Designing a minibinder against an actinomycete DUF6457 domain

This site on the DUF6457 domain-containing protein from Actinomycetes is a largely hydrophobic, helical surface with charged residues scattered around it. A binder has to cover aliphatic and aromatic side chains, fit against exposed backbone at glycines, and accommodate the polar groups nearby. Structures and outcomes here, including every effect on binding, come from computation and are not measurements.

Target sequence: MGGVLDDWTRQVVDELDLDPAVLDQRLVLDVAREVAHGVTRPAAPLGTFLLGVMVGRGAPLPEAAAQLAKLAEEWRNRGSGR

Starting binder, 88 residues: SEEDFEEVDELLEGEEDADELKRLFVEVVKAAIKIAVNEPNGLKIAGTALYYFLLALLETGYISEDLKKKLGKKAIKKVKKAVKKAAQ

Modelled complex:
Amino acid sequence: MGGVLDDWTRQVVDELDLDPAVLDQRLVLDVAREVAHGVTRPAAPLGTFLLGVMVGRGAPLPEAAAQLAKLAEEWRNRGSGR
Amino acid sequence: SEEDFEEVDELLEGEEDADELKRLFVEVVKAAIKIAVNEPNGLKIAGTALYYFLLALLETGYISEDLKKKLGKKAIKKVKKAVKKAAQ
Repeated sequence: MGGVLDDWTRQVVDELDLDPAVLDQRLVLDVAREVAHGVTRPAAPLGTFLLGVMVGRGAPLPEAAAQLAKLAEEWRNRGSGR
Repeated sequence: SEEDFEEVDELLEGEEDADELKRLFVEVVKAAIKIAVNEPNGLKIAGTALYYFLLALLETGYISEDLKKKLGKKAIKKVKKAVKKAAQ
């Protein structure tokens, strides 16, 4: 677990009644790194915002994260590199 | 105007990537507001999206943990205010 959730995270969870399953920070951070490296650095926070929309609408986080990571890898492999 | 994010400029003062950060933050908060106001369960959806956005800003080096908390509070406040106004 690595310690206690920070105060802001705890506040967001409580105020917005977030599902504990969406709190798997490791999966989100892994996807963010893949998007930053596979697309561009600013794409990572935008891509993870969209991930959160998918998950908030009901998509399971592991599946949505894998989907986003695959899209970032496909973008990188097209040779545009930007 | 009511969409003025000038208080965000104050929070970002001195940040190396301030202009890019503001652009990202403004676009994401506008999108979050649209979702929160227009969708069933929209506040929860917007909150999840904002939570992940801020985690990614931290991971990719755009912000510190302290700035993440401050930006998070501003984002949630704006979204909740917009929802309250739309319910009038």

The binder meets the target mainly through helix 3, flanked by helices 2 and 4. Edits always name binder residues, and each trial is compared with the baseline, the best design up to that point.

Trial 1. E39D+E65Q leaves predicted binding about the same. The shorter loop residue D39 keeps the salt bridge to target R57. On helix 4, Q65 replaces a like-charge approach to target D6 with a hydrogen bond. That looks favorable chemically, but the pair brings no net gain and is not kept.

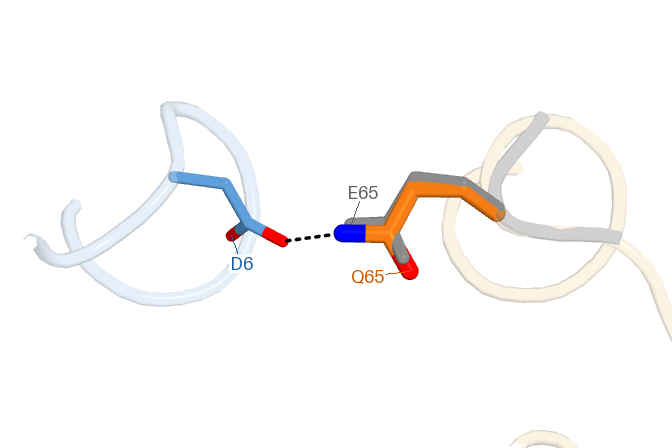
E65Q beside target D6, with the old side chain in gray, the new one in orange and target residues in blue. The close-ups each come from a single predicted structure, whose polar contacts are dashed; the text goes by what most predictions agree on, which may be fewer bonds.

Trial 2. T48I+Y51M is predicted to strengthen binding. On helix 3, threonine 48 lies against target V22, G52 and V55, whereas isoleucine reaches L18, V22 and G52. Methionine 51 gives up the tyrosine's hydrogen bond to target Q25 and settles against target W8, V12 and L18. Both edits remove a hydroxyl from greasy surroundings, which plausibly helps, though this trial cannot divide the credit. Both enter the baseline.

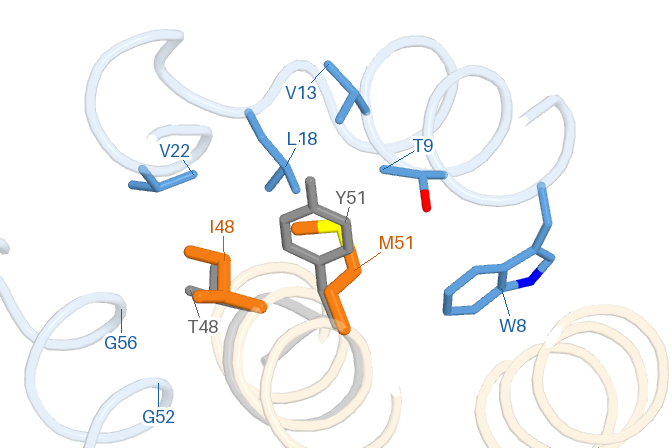
T48I and Y51M among target W8, T9, V13, L18, V22, G52 and G56.

Trial 3. V28I ranks level with the baseline. This helix 2 position already rests on target F49, and the extra carbon extends its reach to target L46, while binder E59 loses its packing on target R33. The added bulk seems tolerated but unnecessary, so valine stays.

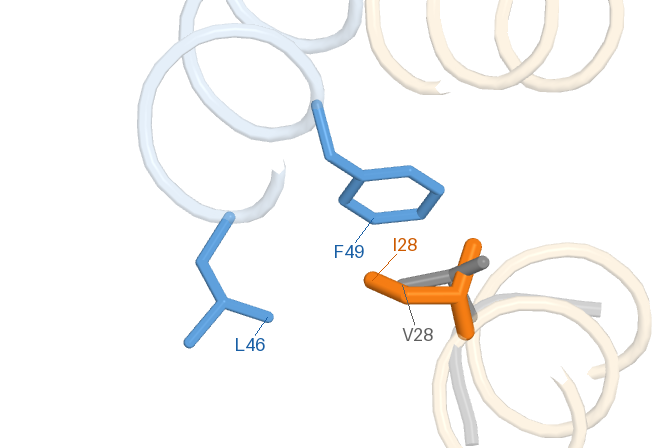
V28I next to target L46 and F49.

Trial 4. A56E+Y62G is expected neither to help nor to hurt. On helix 3, glutamate adds target A32 and A44 to the alanine's contacts with target P45 and T48. Glycine in the following loop abandons the tyrosine's packing on target R41 and P42. The salt bridges from binder D17 to target R41 and binder E59 to target R33 also disappear. Gains may offset losses, and neither edit is retained.

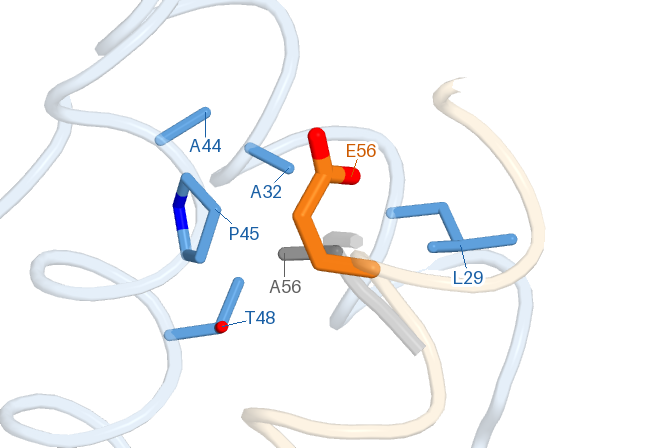
A56E with target L29, A32, A44, P45 and T48.

Trial 5. A56G makes the design more likely to bind, by the model. Without its methyl group, position 56 only grazes target A32, P45 and T48, but binder A49 regains contact with target V53 and binder E59 gains target A32. Glycine usually costs helix stability, yet here it may let helix 3 seat more closely. That is a tentative reading, since the much larger glutamate is accommodated in trial 4. G56 joins the baseline.

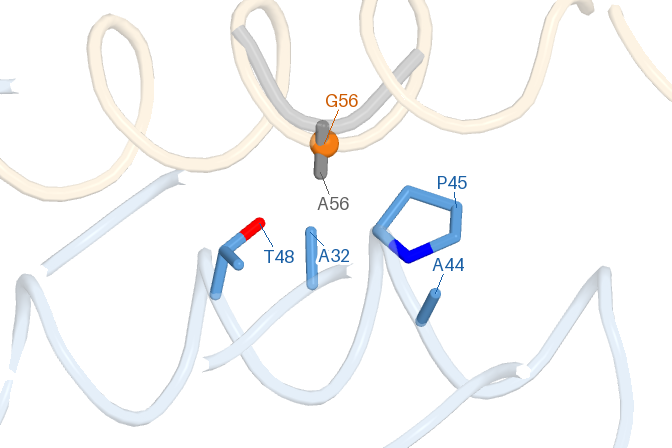
A56G facing target A32, A44, P45 and T48.

Trial 6. L43V+T60I produces no clear change in rank. At opposite ends of helix 3, valine nearly loses the leucine's contact with target L16, while isoleucine keeps the backbone hydrogen bond to target R41 and adds packing on target R41 and P45. Packing lost at one end may balance packing gained at the other. The baseline stands.

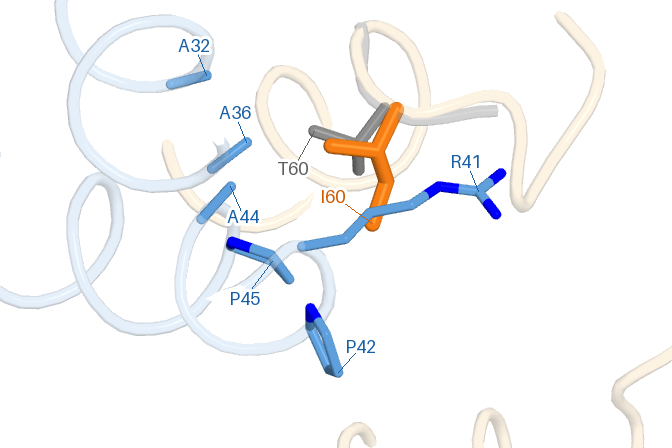
T60I near target A32, A36, R41, P42, A44 and P45.

Trial 7. F53V+G56N is predicted to weaken binding. Valine still touches target P45 and F49, but offers them much less surface than a phenyl ring. Asparagine puts a polar side chain against target T48, where glycine leaves room. Either edit could be responsible, and both are discarded.

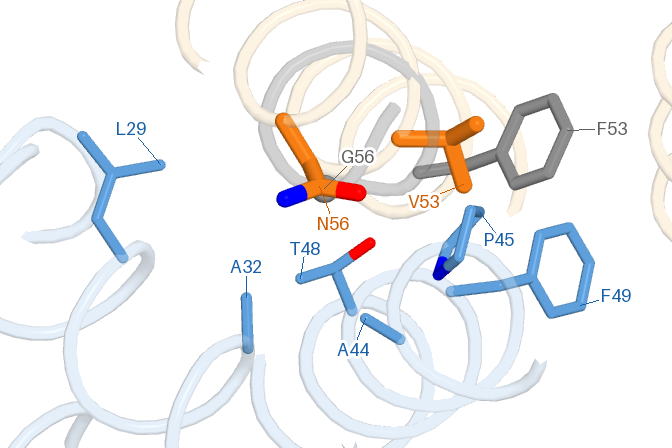
F53V and G56N with target L29, A32, A44, P45, T48 and F49.

Trial 8. Y62F+K69R ranks much as the baseline does. Phenylalanine covers target R41 and P42 as tyrosine does, suggesting that this hydroxyl contributes little. On helix 4, arginine leaves the lysine's contact with target D6 and only brushes target W8. Neither edit is carried forward.

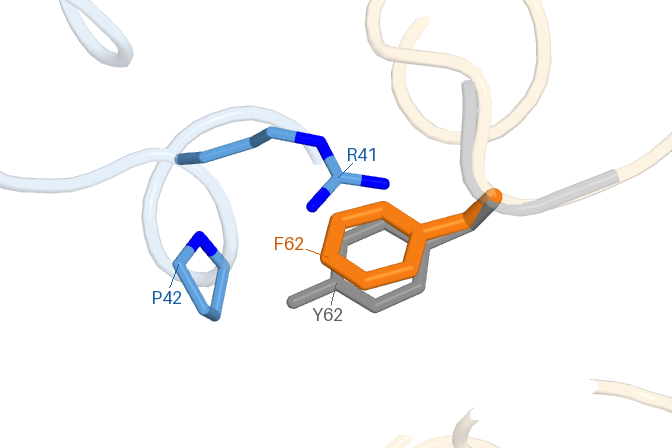
Y62F against target R41 and P42.

Trial 9. K44R+I48A is expected to hurt binding. Near the start of helix 3, lysine lies along target L16, D17 and L18, but arginine holds only L18. Alanine keeps target L18 and G52 while falling short of V22 and V55. Thinner coverage of this hydrophobic patch is a likely cause, with the share of each edit unknown. K44 and I48 remain.

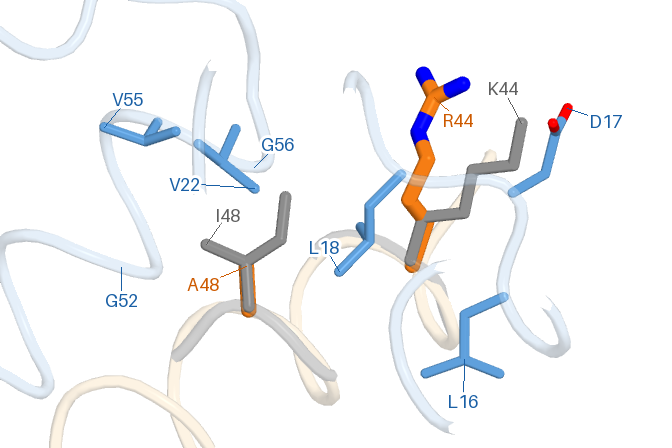
K44R and I48A beside target L16, D17, L18, V22, G52, V55 and G56.

Trial 10. S64D has no appreciable effect on predicted binding. Neither serine nor aspartate makes lasting contact with the target from this loop position, so the new charge has no evident partner. Serine stays.

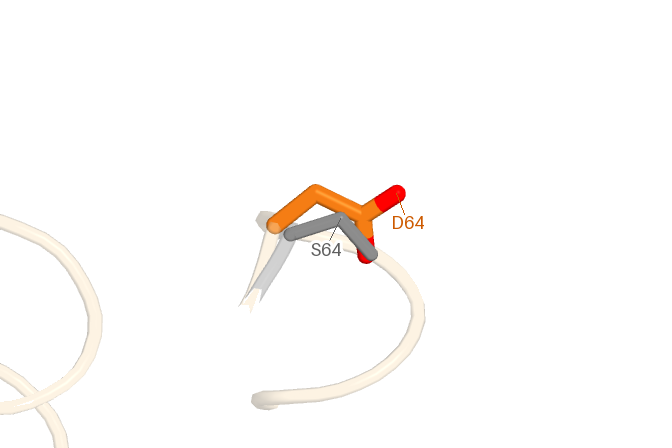
S64D, with no target residue close enough to draw.

Trial 11. K68A+K69V ranks better than the baseline. On helix 4, K68 forms a salt bridge with target D6 and a hydrogen bond with target T9, while K69 leans on target D6. In their place, alanine touches target L5 and valine nestles against target V4, L5 and W8. Binder E65 also moves from target D6 to L5. Compact nonpolar residues apparently suit this first target helix better than flexible lysines, whose exposed polar contacts compete with water. The two edits enter the baseline together.

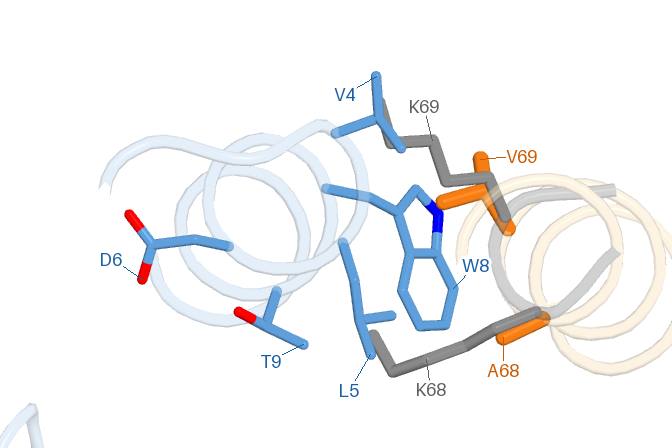
K68A and K69V with target V4, L5, D6, W8 and T9.

Trial 12. I48K+A49H makes binding far less likely, by the model. In the baseline, these helix 3 residues cover target L18, V22, F49, G52 and V53. The variant has no reliably predicted bound arrangement, so its contacts cannot be read. Burying a charge and forcing a polar ring into an alanine's space would both plausibly be costly. The pair is dropped.

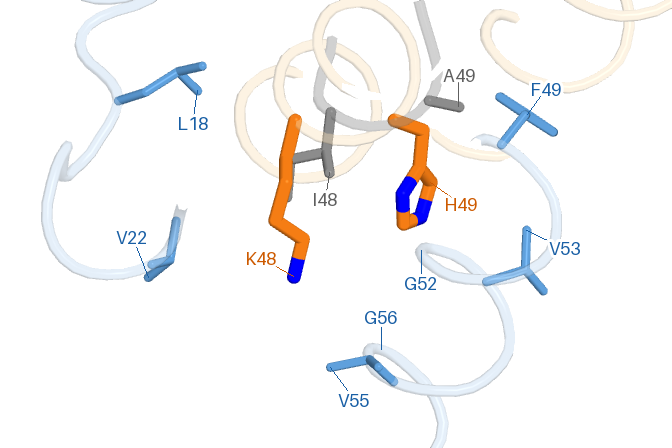
I48K and A49H, with target L18, V22, F49, G52, V53, V55 and G56.

Trial 13. E6D leaves the ranking essentially unchanged. The edit shortens an acidic side chain on binder helix 1, which has no persistent target contact in either form. It is not kept.

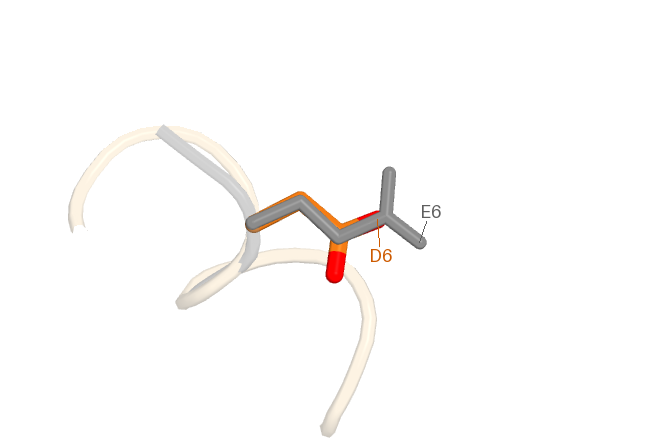
E6D, with no target residue within drawing range.

Trial 14. E6D+S64D is also predicted to bind about as well as the baseline. Both positions stay off the interface, and combining the edits reveals nothing that they lack separately. Neither is adopted.

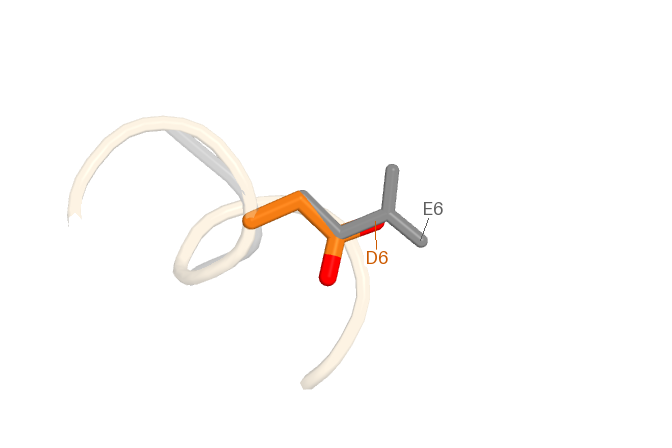
E6D from the paired edit, with no target residue near enough to show.

Trial 15. Y52F+Y62I is predicted to bind more weakly. On helix 3, phenylalanine preserves the ring's packing on target V22, V28, T48, L51, G52 and V55, but cannot hydrogen-bond to the backbone of target V22. Isoleucine 62 loses target P42 and hardly reaches R41. Since Y62G is tolerated in trial 4, the missing Y52 hydroxyl is the stronger suspect, although no variant isolates it. Both tyrosines stay.

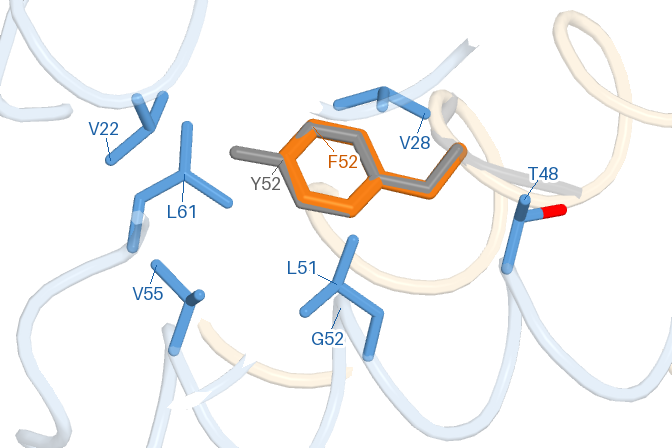
Y52F surrounded by target V22, V28, T48, L51, G52, V55 and L61.

Trial 16. M51Y ranks worse. Restoring the starting tyrosine recovers the hydrogen bond to target Q25 but loses contact with target V12. On helix 4, binder A68 also loses target L5 and binder I76 loses target W8. This single edit shows that methionine is favored in its own right, perhaps because its flexible chain fits around target W8 without displacing neighbors. M51 is retained.

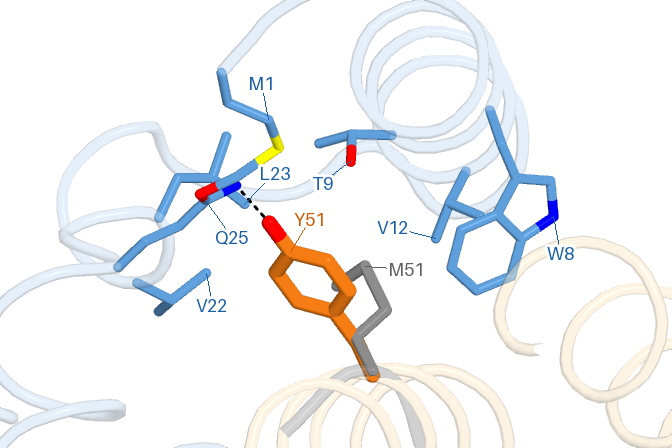
M51Y among target M1, W8, T9, V12, V22, L23 and Q25.

Trial 17. V8I makes no real difference to expected binding. This helix 1 residue has no stable contact with the target before or after the edit, so the extra carbon adds nothing to the interface. The baseline keeps valine.

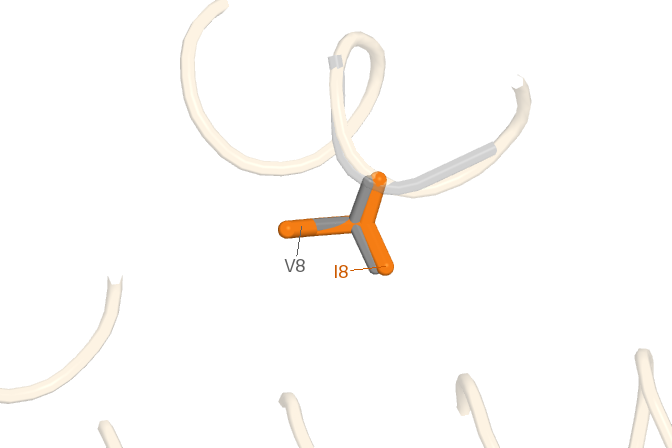
V8I, with no target residue close enough to appear.

Trial 18. D4E+E7D ranks on a par with the baseline. These swaps near the binder's N-terminus conserve charge, and neither position engages the target. They are set aside.

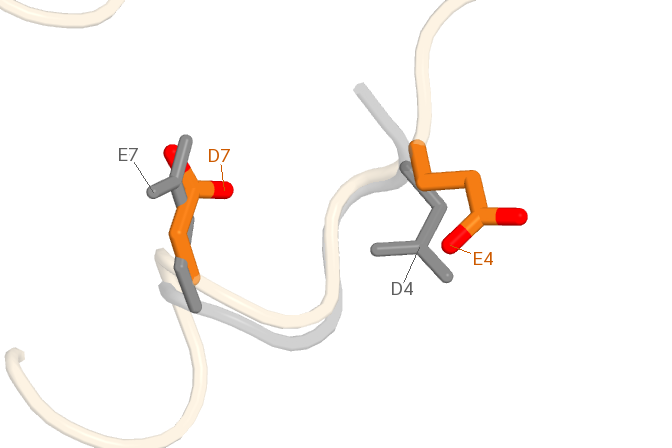
D4E and E7D, with no target residue near enough to draw.

Trial 19. I48M is expected to hurt binding. Methionine keeps target L18, V22 and G52 and also reaches target V55 and G56, while binder Y52 loses target V55. The wider reach does not explain the decline. Possibly the longer chain competes with Y52, or pays more to become ordered than the branched isoleucine does. I48 stays.

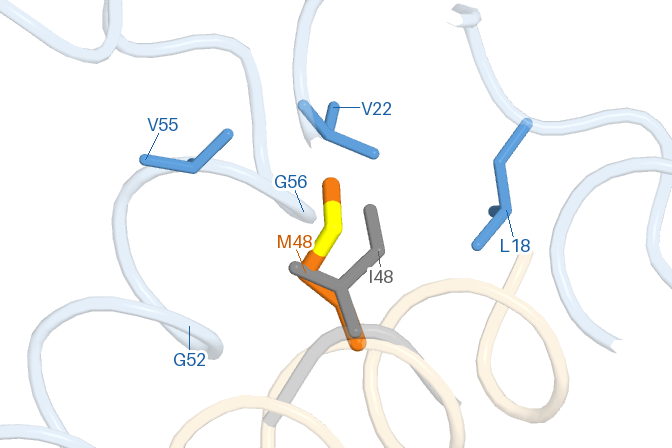
I48M beside target L18, V22, G52, V55 and G56.

The best design overall is the baseline from trial 11, carrying T48I+Y51M+A56G+K68A+K69V. It ranks far better than the start, and its interface is predicted with confidence.

Final binder: SEEDFEEVDELLEGEEDADELKRLFVEVVKAAIKIAVNEPNGLKIAGIALMYFLLGLLETGYISEDLAVKLGKKAIKKVKKAVKKAAQ

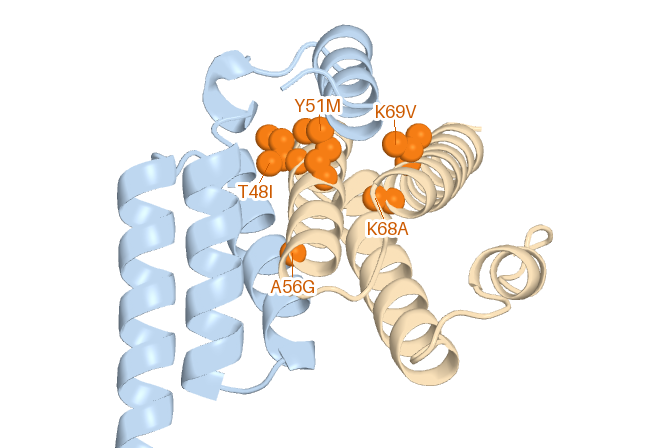
The whole final complex, with the target in pale blue, the binder in pale orange and the side chains that differ from the start as orange spheres.

For this target, the predictions favor a closely fitted, nonpolar face on binder helix 3. Position 48 does best with isoleucine against target L18, V22 and G52, and position 51 with methionine against target W8 and V12. Position 56 favors glycine opposite target A32, P45 and T48. Paired edits suggest, less firmly, keeping a small A49, an aromatic F53 over target P45 and F49, and Y52 with its hydrogen bond to the target backbone. On helix 4, the predictions prefer small hydrophobic residues at 68 and 69, facing target V4, L5 and W8. Binder helix 2 supports this core by covering target L46, F49 and V53.

The predictions argue against charged or bulky polar residues at 48 and 49 together, against methionine at 48 or tyrosine at 51, and against shrinking F53 while filling position 56. Peripheral salt bridges appear negotiable, and the edits tried away from the interface offer no predicted gain. A longer list of contacts is a poor guide here, because the model appears to reward how well the central side chains fit together.